User: The target is a PARP-type domain-containing protein from Bacteroidota: MMPPICCICDEDFEPGKGGLIYFVEDEEDKIANQRLRQPGFVGHPPNAFWFCAKHYTKAKKISHLTKHEAFSILKQK

The starting design is a 92-residue minibinder: SKSEKAAFKRFLRGMKRKVEELGMDPDLVDRLEKAIEEEDYEEAAEIASKLLKQFIAKREELAKEGKLDDETREKILNIIQWLDAWKYYEPQ

This is the structural model for those sequences.
Amino acid sequence: MMPPICCICDEDFEPGKGGLIYFVEDEEDKIANQRLRQPGFVGHPPNAFWFCAKHYTKAKKISHLTKHEAFSILKQK
Amino acid sequence: SKSEKAAFKRFLRGMKRKVEELGMDPDLVDRLEKAIEEEDYEEAAEIASKLLKQFIAKREELAKEGKLDDETREKILNIIQWLDAWKYYEPQ
């Protein structure tokens, strides 16, 4: 399971200081998430990522993209 | 890893403080932390499911009583997000 660490700046945070964003599933994500619908699975959805308060707002605005597309934008410069 | 374990501990301490503040069962948070440390992910998922249901019910209760301030709402939201994203994978 993925800890609440911002995937842009690697800062951990307390509850209330960030958020989780689900990007649009690509084909690999769809397969993995089908497995999560079965009882007894433990893990983190592969299209879900934690962001601290600083990075959350921009990530939310592009949550209509897949993870690869979104990170191409978020990690520019 | 060490940084991942530290992040879990920080989040769980924040969760436990909120649980105590809201009159919920802090022992469930301790059991969740132990299950994660022991890599007993089936047990961790069971406990997370129990906590998830309790936080959803408590949020509704507080909202009906007019006691759900913005800070508590945001903390509960992040806690619910984390608990709901917690799933059990069968080992490959």

How does it sit?

Model: The structures and binding outcomes here are all computed, with none measured. The binder uses its first and fourth helices to hold a site made mostly of loops. Helix 1 lies along the target's N-terminal stretch, with binder Arg10 and Arg17 pairing with target Asp12 and Glu14. Helix 4 runs from target Pro15 past Leu20 and Trp50 to Val42. Substitutions are always in the binder, and each variant is compared with the incumbent, the best design so far.

User: Binder Glu4 rests on target Pro3, while Tyr41 has no stable contact. Does proline in place of Glu4, with arginine in place of Tyr41, impair predicted binding?

Model: No, predicted binding is left intact, and the starting design stays. Pro4 still rests on target Pro3, and Arg41 only grazes target Val42. Proline is probably tolerated because a helix's first turn needs no backbone NH donors.

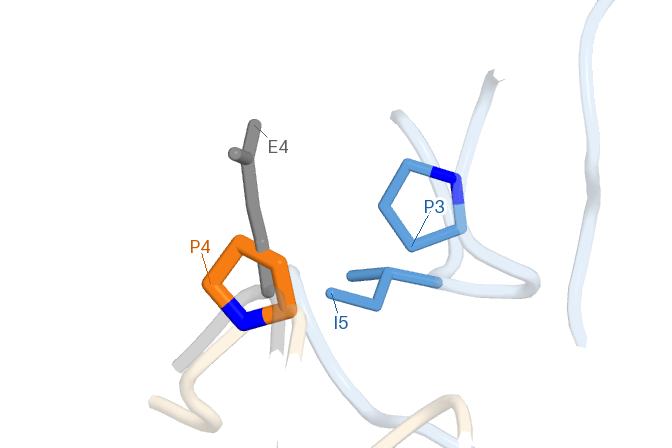
Proline in place of Glu4 near target Pro3 and Ile5, with the old side chain gray, the new one orange and target residues blue. Each close-up shows one of several predicted models, with close polar atoms joined by dashes; the description keeps to bonds found in a majority of the models.

User: Asn78 hydrogen-bonds to the target backbone at Gly16, Lys17 and Gly18, and Tyr88 skims target Phe41 to Gly43. Leucine in place of Asn78, phenylalanine in place of Tyr88: good idea or bad?

Model: Bad idea; predicted binding drops, and no reliable pose emerges. Leucine cannot hydrogen-bond to that loop, a plausible cause, though the two substitutions are not separated.

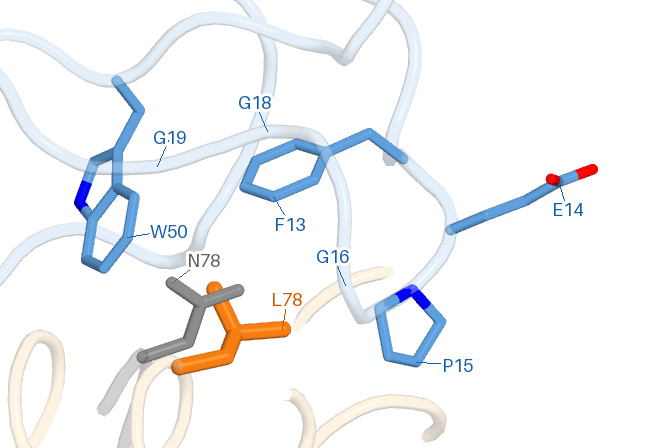
Leucine in place of Asn78, by target Pro15, Gly16 and Gly18.

User: Glu74 grazes target Gly16, and Trp82 lies against target Met1, Pro4 and Trp50. Would alanine in place of Glu74 and phenylalanine in place of Trp82 improve on the incumbent?

Model: No, a large predicted setback, with no dependable placement. A smaller ring may fill that hydrophobic patch less well in this design, but the pair leaves the cause open.

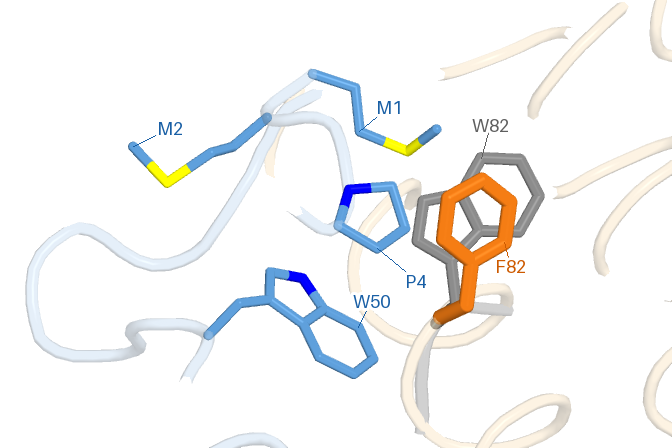
Phenylalanine in place of Trp82, overlaid on the earlier pose by target Met1, Pro4 and Trp50.

User: Glu4 touches target Pro3, Arg10 pairs with Asp12, Phe11 covers Pro4, Glu14 and Pro15, and Met15 brushes Pro15. Do alanine in place of Glu4, glutamine in place of Arg10, leucine in place of Phe11 and phenylalanine in place of Met15 make a weaker binder?

Model: Yes, much weaker in the prediction, and its position is uncertain. Losing a salt bridge and an aromatic face together probably undermines helix 1.

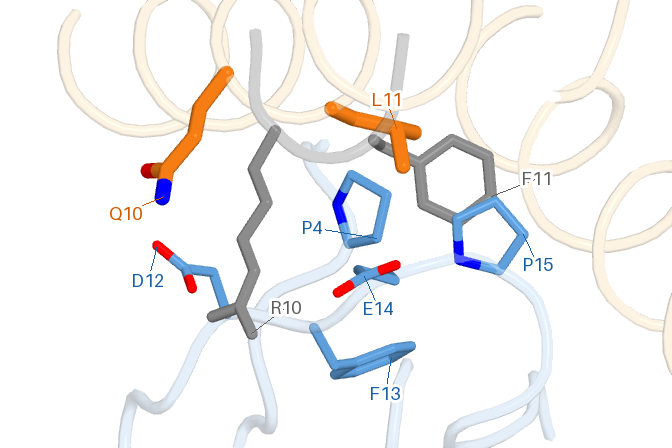
Leucine in place of Phe11 and glutamine in place of Arg10, overlaid by target Asp12 to Pro15.

User: Tyr41 is free, Asn78 holds the target's Gly16 loop, Ile79 touches its Pro15, and Tyr89 its Phe41 and Val42. What do leucine in place of Tyr41, serine in place of Asn78, proline in place of Ile79 and arginine in place of Tyr89 do to affinity?

Model: They lower predicted affinity and leave the pose unresolved. Proline in mid-helix is one suspect, since it breaks backbone hydrogen bonding.

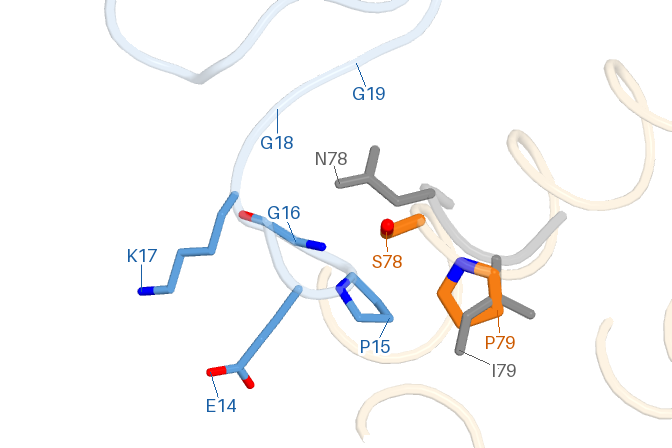
Serine in place of Asn78 and proline in place of Ile79, overlaid by target Pro15 to Gly18.

User: Ser3 just reaches target Ile5, and Ala44 has no regular partner. Is binding enhanced by lysine in place of Ser3 with glycine in place of Ala44?

Model: Yes, greatly enhanced in the prediction, and this becomes the incumbent. Lys3 lies on target Ile5 and meets Asp10 through a salt bridge and a backbone hydrogen bond. Binder Tyr41 and Tyr89 also engage target Met1, and Tyr88 bonds backbone to backbone with target Gly43. The new charge pair is the likeliest help, though Gly44, still without contacts, could contribute indirectly.

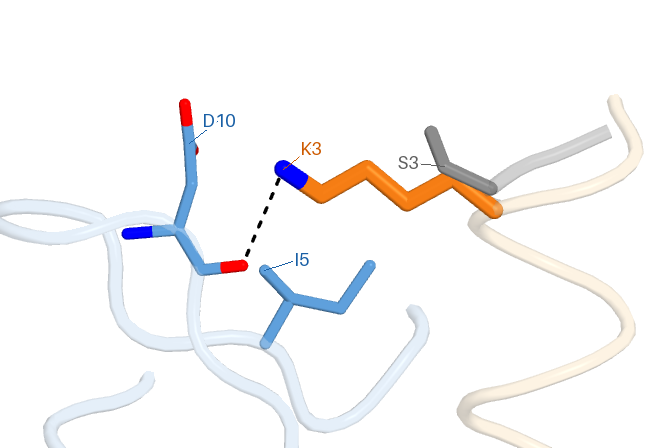
Lysine in place of Ser3, by target Ile5 and Asp10.

User: Glu4 and Trp86 rest on target Pro3 and Met1 respectively, while Glu74 grazes Gly16 and Ala85 grazes Met1. Do asparagine in place of Glu4, alanine in place of Glu74, isoleucine in place of Ala85 and glutamine in place of Trp86 impair binding?

Model: No, they improve predicted binding, and all four carry forward. Ile85 reaches target Met2, Leu20 and Pro45, apparently filling a hydrophobic hollow. Gln86 keeps target Met1 and hydrogen-bonds to the Met2 backbone. Asn4 and Ala74 keep their predecessors' contacts. No single substitution can claim the gain.

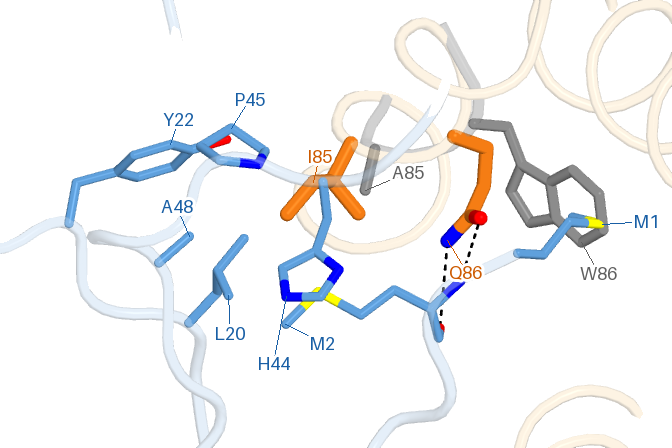
Isoleucine in place of Ala85 and glutamine in place of Trp86, by target Met1, Met2, Leu20 and Pro45.

User: Arg10 still pairs with target Asp12, and Gln81 hydrogen-bonds to the target's Leu20 backbone. Histidine in place of Arg10, tryptophan in place of Gln81: good idea or bad?

Model: Bad idea; predicted binding falls sharply, with no credible pose. Histidine is shorter and mostly uncharged, and tryptophan may crowd the target strand, so both polar anchors could be lost.

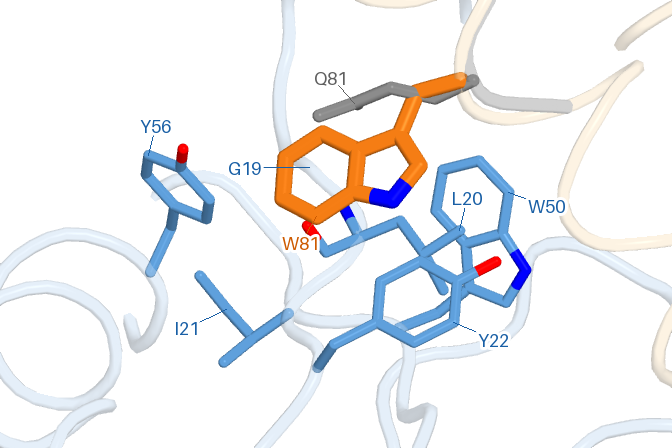
Tryptophan in place of Gln81, overlaid by target Leu20, Tyr22 and Trp50.

User: Ile79 touches target Pro15, Tyr88 holds Leu36, Gly43 and Pro45, and Leu32 and Glu90 skim Met1 and Val42. Would phenylalanine in place of Leu32, arginine in place of Ile79, isoleucine in place of Tyr88 and glutamine in place of Glu90 improve our hit?

Model: No, a major predicted setback. The binder shifts, none of the four new residues keeps a stable contact, and Lys3 and Asn4 lose packing too. The hydrophobic contacts of Ile79 and Tyr88 may have helped fix the orientation.

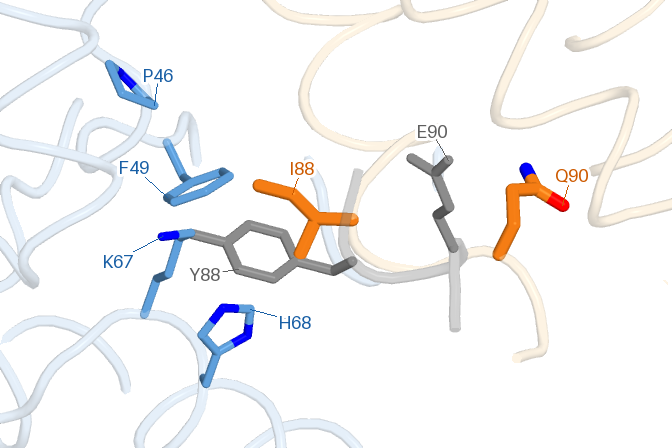
Isoleucine in place of Tyr88 and glutamine in place of Glu90, with the old binder overlaid, by target Pro46, Phe49, Lys67 and His68.

User: Asn78 bonds to three target backbone positions, and Ile85 sits among target Met2, Leu20 and Pro45. Do serine in place of Asn78 and serine in place of Ile85 make a weaker binder?

Model: Yes, weaker as modelled. Ser78 keeps only the hydrogen bond to target Gly16, and Ser85 hardly reaches its neighbors. Both seem too short to do the same work.

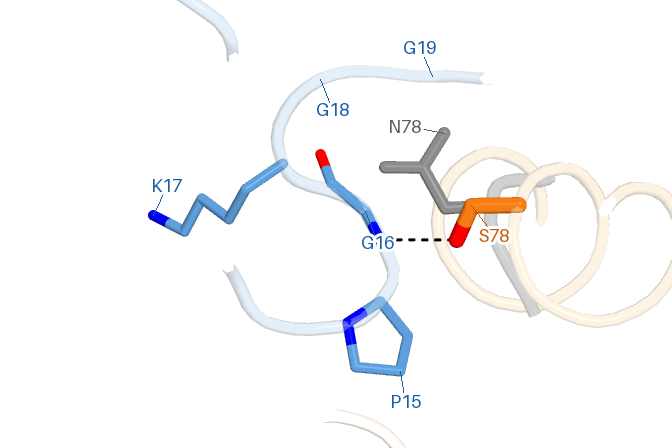
Serine in place of Asn78, by target Pro15 to Gly19.

User: Ile79 touches target Pro15, while Trp82 contacts target Met1, Pro4, Trp50 and the Met2 backbone. What do proline in place of Ile79 and leucine in place of Trp82 do to affinity?

Model: They lower predicted affinity steeply, and the complex has no trustworthy arrangement. A distorted helix, a missing aromatic ring or both could explain it.

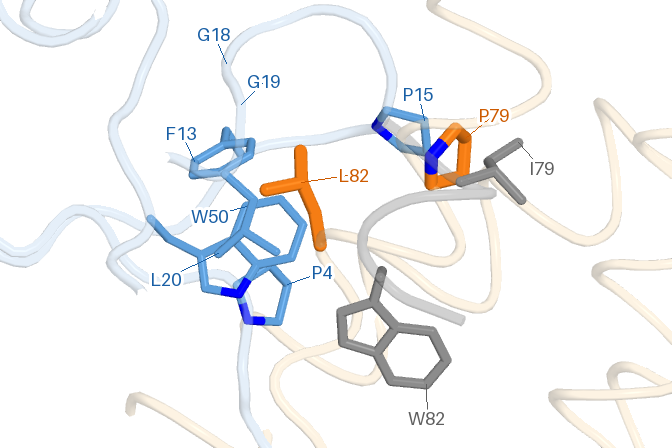
Leucine in place of Trp82 and proline in place of Ile79, overlaid by target Pro4, Pro15 and Trp50.

User: Ala7 nestles against target Ile5 and Asp12, and Phe8 against target Met1 to Pro3. Is binding enhanced by leucine in place of Ala7 with glutamine in place of Phe8?

Model: No, predicted binding is greatly diminished, without a settled pose. Leucine may be too large for that spot, and glutamine suits the methionine and proline surface poorly.

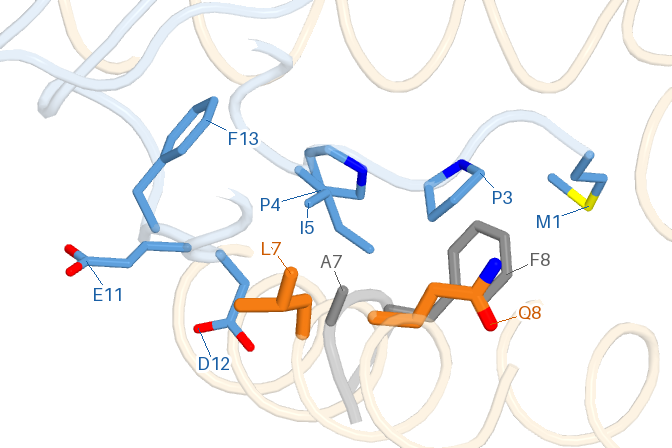
Leucine in place of Ala7 and glutamine in place of Phe8, overlaid by target Met1, Pro3, Ile5 and Asp12.

User: Ala6 grazes target Asp12, and Tyr41 now lies on target Met1. Does arginine in place of Ala6, with phenylalanine in place of Tyr41, impair binding?

Model: No, predicted binding improves, making this the incumbent. The contacts don't explain why: Arg6 only grazes target Asp12, Phe41 keeps Met1, and Lys3 loses its backbone hydrogen bond. Extra positive charge near an acidic stretch might help.

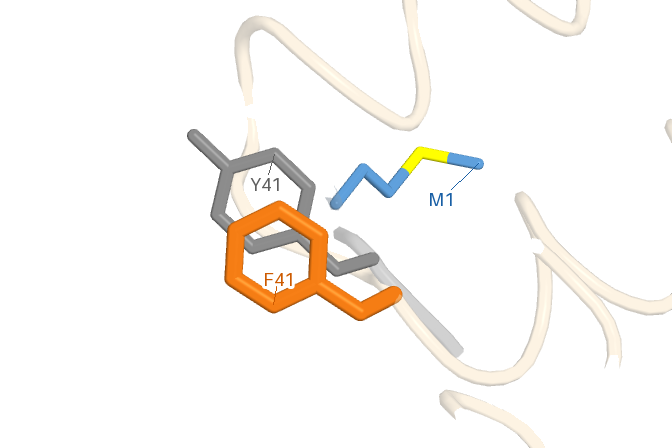
Phenylalanine in place of Tyr41, by target Met1.

User: Ala7 meets target Ile5 and Asp12, Phe8 covers Met1 to Pro4, Ile79 touches Pro15, and Tyr89 contacts Met1, Gly43 and His44. Tryptophan in place of Ala7, tyrosine in place of Phe8, proline in place of Ile79, glutamine in place of Tyr89: good idea or bad?

Model: Bad idea; predicted binding plunges, and no clear pose forms. Bulk at position 7 and proline at 79 are suspects again, though neither is tested alone.

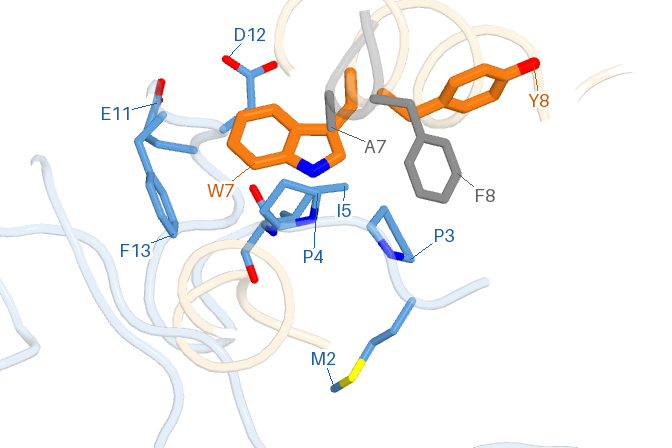
Tryptophan in place of Ala7 and tyrosine in place of Phe8, overlaid by target Pro3, Ile5 and Asp12.

User: Asp69 sits in a loop without lasting target contact, and Asn78 holds target Pro15 to Gly18. Would threonine in place of Asp69 and threonine in place of Asn78 improve on the incumbent?

Model: No, a predicted setback. Thr69 stays uninvolved, and Thr78 keeps only the bond to target Gly16. The reduced loop contact may matter, although an indirect effect of Thr69 is possible.

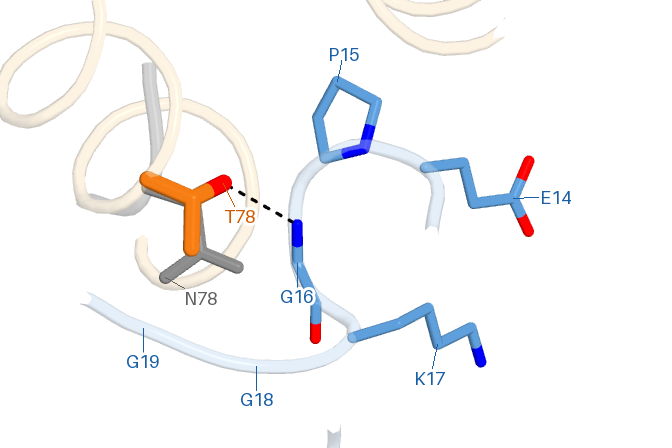
Threonine in place of Asn78, by target Pro15 to Gly18.

User: Asn78 holds that same loop, and Trp82 contacts target Pro4, Trp50 and the Met2 backbone. Do threonine in place of Asn78 and phenylalanine in place of Trp82 make a weaker binder?

Model: No, predicted binding is about unchanged, and the incumbent stays. Thr78 bonds only to target Gly16 but keeps its packing on Pro15 and Gly16, while Phe82 retains Pro4 and Trp50. Binder Arg10 gains a salt bridge to target Glu14, perhaps offsetting the lost hydrogen bonds. Both substitutions appeared in poorer variants, so their cost seems to depend on context.

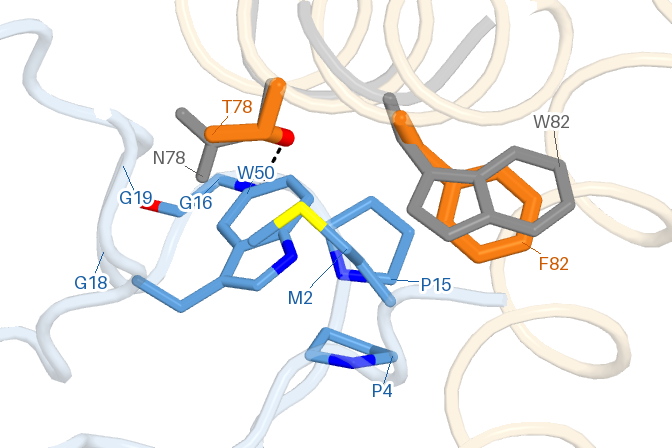
Threonine in place of Asn78 and phenylalanine in place of Trp82, by target Pro4, Gly16 and Trp50.

User: Phe11 and Lys75 both touch target Pro15, Asn78 bonds to the loop after it, and Tyr89 bonds to target His44. What do asparagine in place of Phe11, glutamine in place of Lys75, valine in place of Asn78 and isoleucine in place of Tyr89 do to affinity?

Model: They lower predicted affinity drastically, leaving no convincing pose. Two aromatic rings and the polar group at 78 vanish together, probably too many anchors at once.

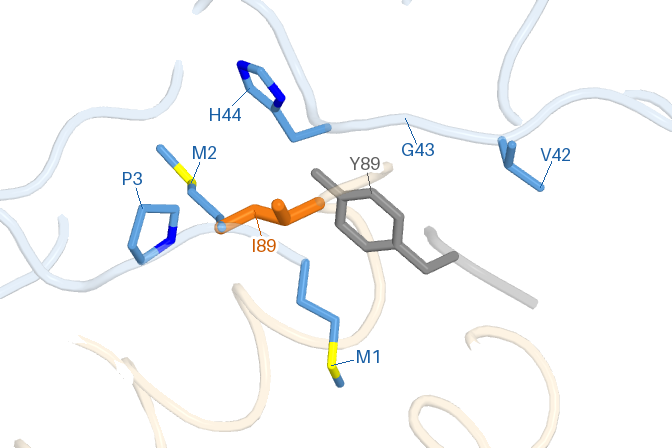
Isoleucine in place of Tyr89, overlaid by target Met1, Gly43 and His44.

User: Ala74 brushes target Gly16, and Ile85 packs among target Met2, Leu20 and Pro45. Is binding enhanced by serine in place of Ala74 with glutamate in place of Ile85?

Model: No, it is diminished in the prediction. Ser74 still brushes target Gly16. Glu85 hydrogen-bonds to target His44 and Trp50 but gives up isoleucine's packing, and binder Asn78 and Tyr88 lose contacts. The new bonds probably don't repay putting a charge in a largely hydrophobic hollow.

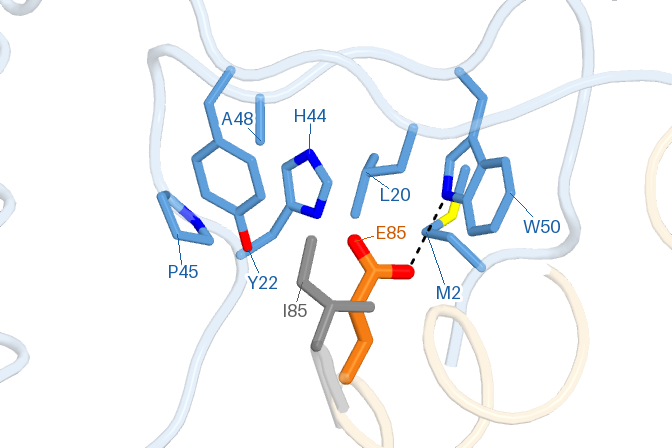
Glutamate in place of Ile85, by target Leu20, His44, Pro45 and Trp50.

User: Which design comes out best, and what does this target want?

Model: The incumbent carrying Lys3, Asn4, Arg6, Phe41, Gly44, Ala74, Ile85 and Gln86 is predicted to bind far better than the start, with a confidently modelled interface: SKKNKRAFKRFLRGMKRKVEELGMDPDLVDRLEKAIEEEDFEEGAEIASKLLKQFIAKREELAKEGKLDDETRAKILNIIQWLDIQKYYEPQ

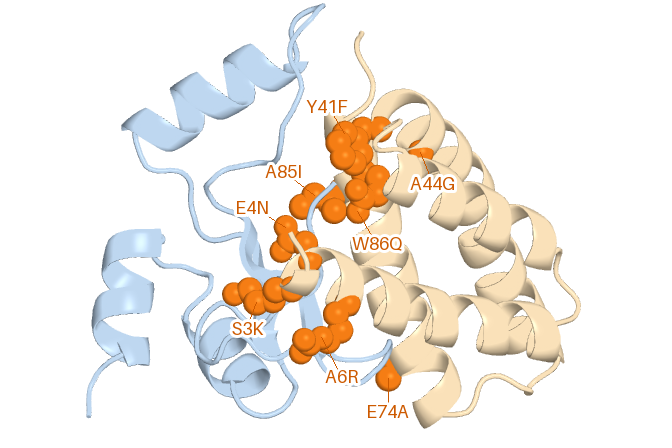
The whole final complex, with the target pale blue, the binder pale orange and side chains that differ from the start as orange spheres.

On helix 1, the predictions favor positive charges at binder positions 3, 10 and 17, facing target Asp10, Asp12 and Glu14. Between them go a small residue at 7 and phenylalanines at 8 and 11, covering the target's methionines and prolines.

On helix 4, they favor asparagine at 78 and glutamine at 81 for the target's exposed backbone, isoleucine at 79 against its Pro15, and an aromatic ring at 82 against its Pro4 and Trp50. Position 85 suits a hydrophobic side chain reaching target Met2, Leu20 and Pro45, and tyrosines at 88 and 89 hold the target's loop around His44.

They disfavor proline within helix 4, bulk at 7 or 81, nonpolar residues at 78, serine or glutamate at 85, and stripping the aromatic or charged anchors. Every variant combines substitutions, so each of these preferences is an inference.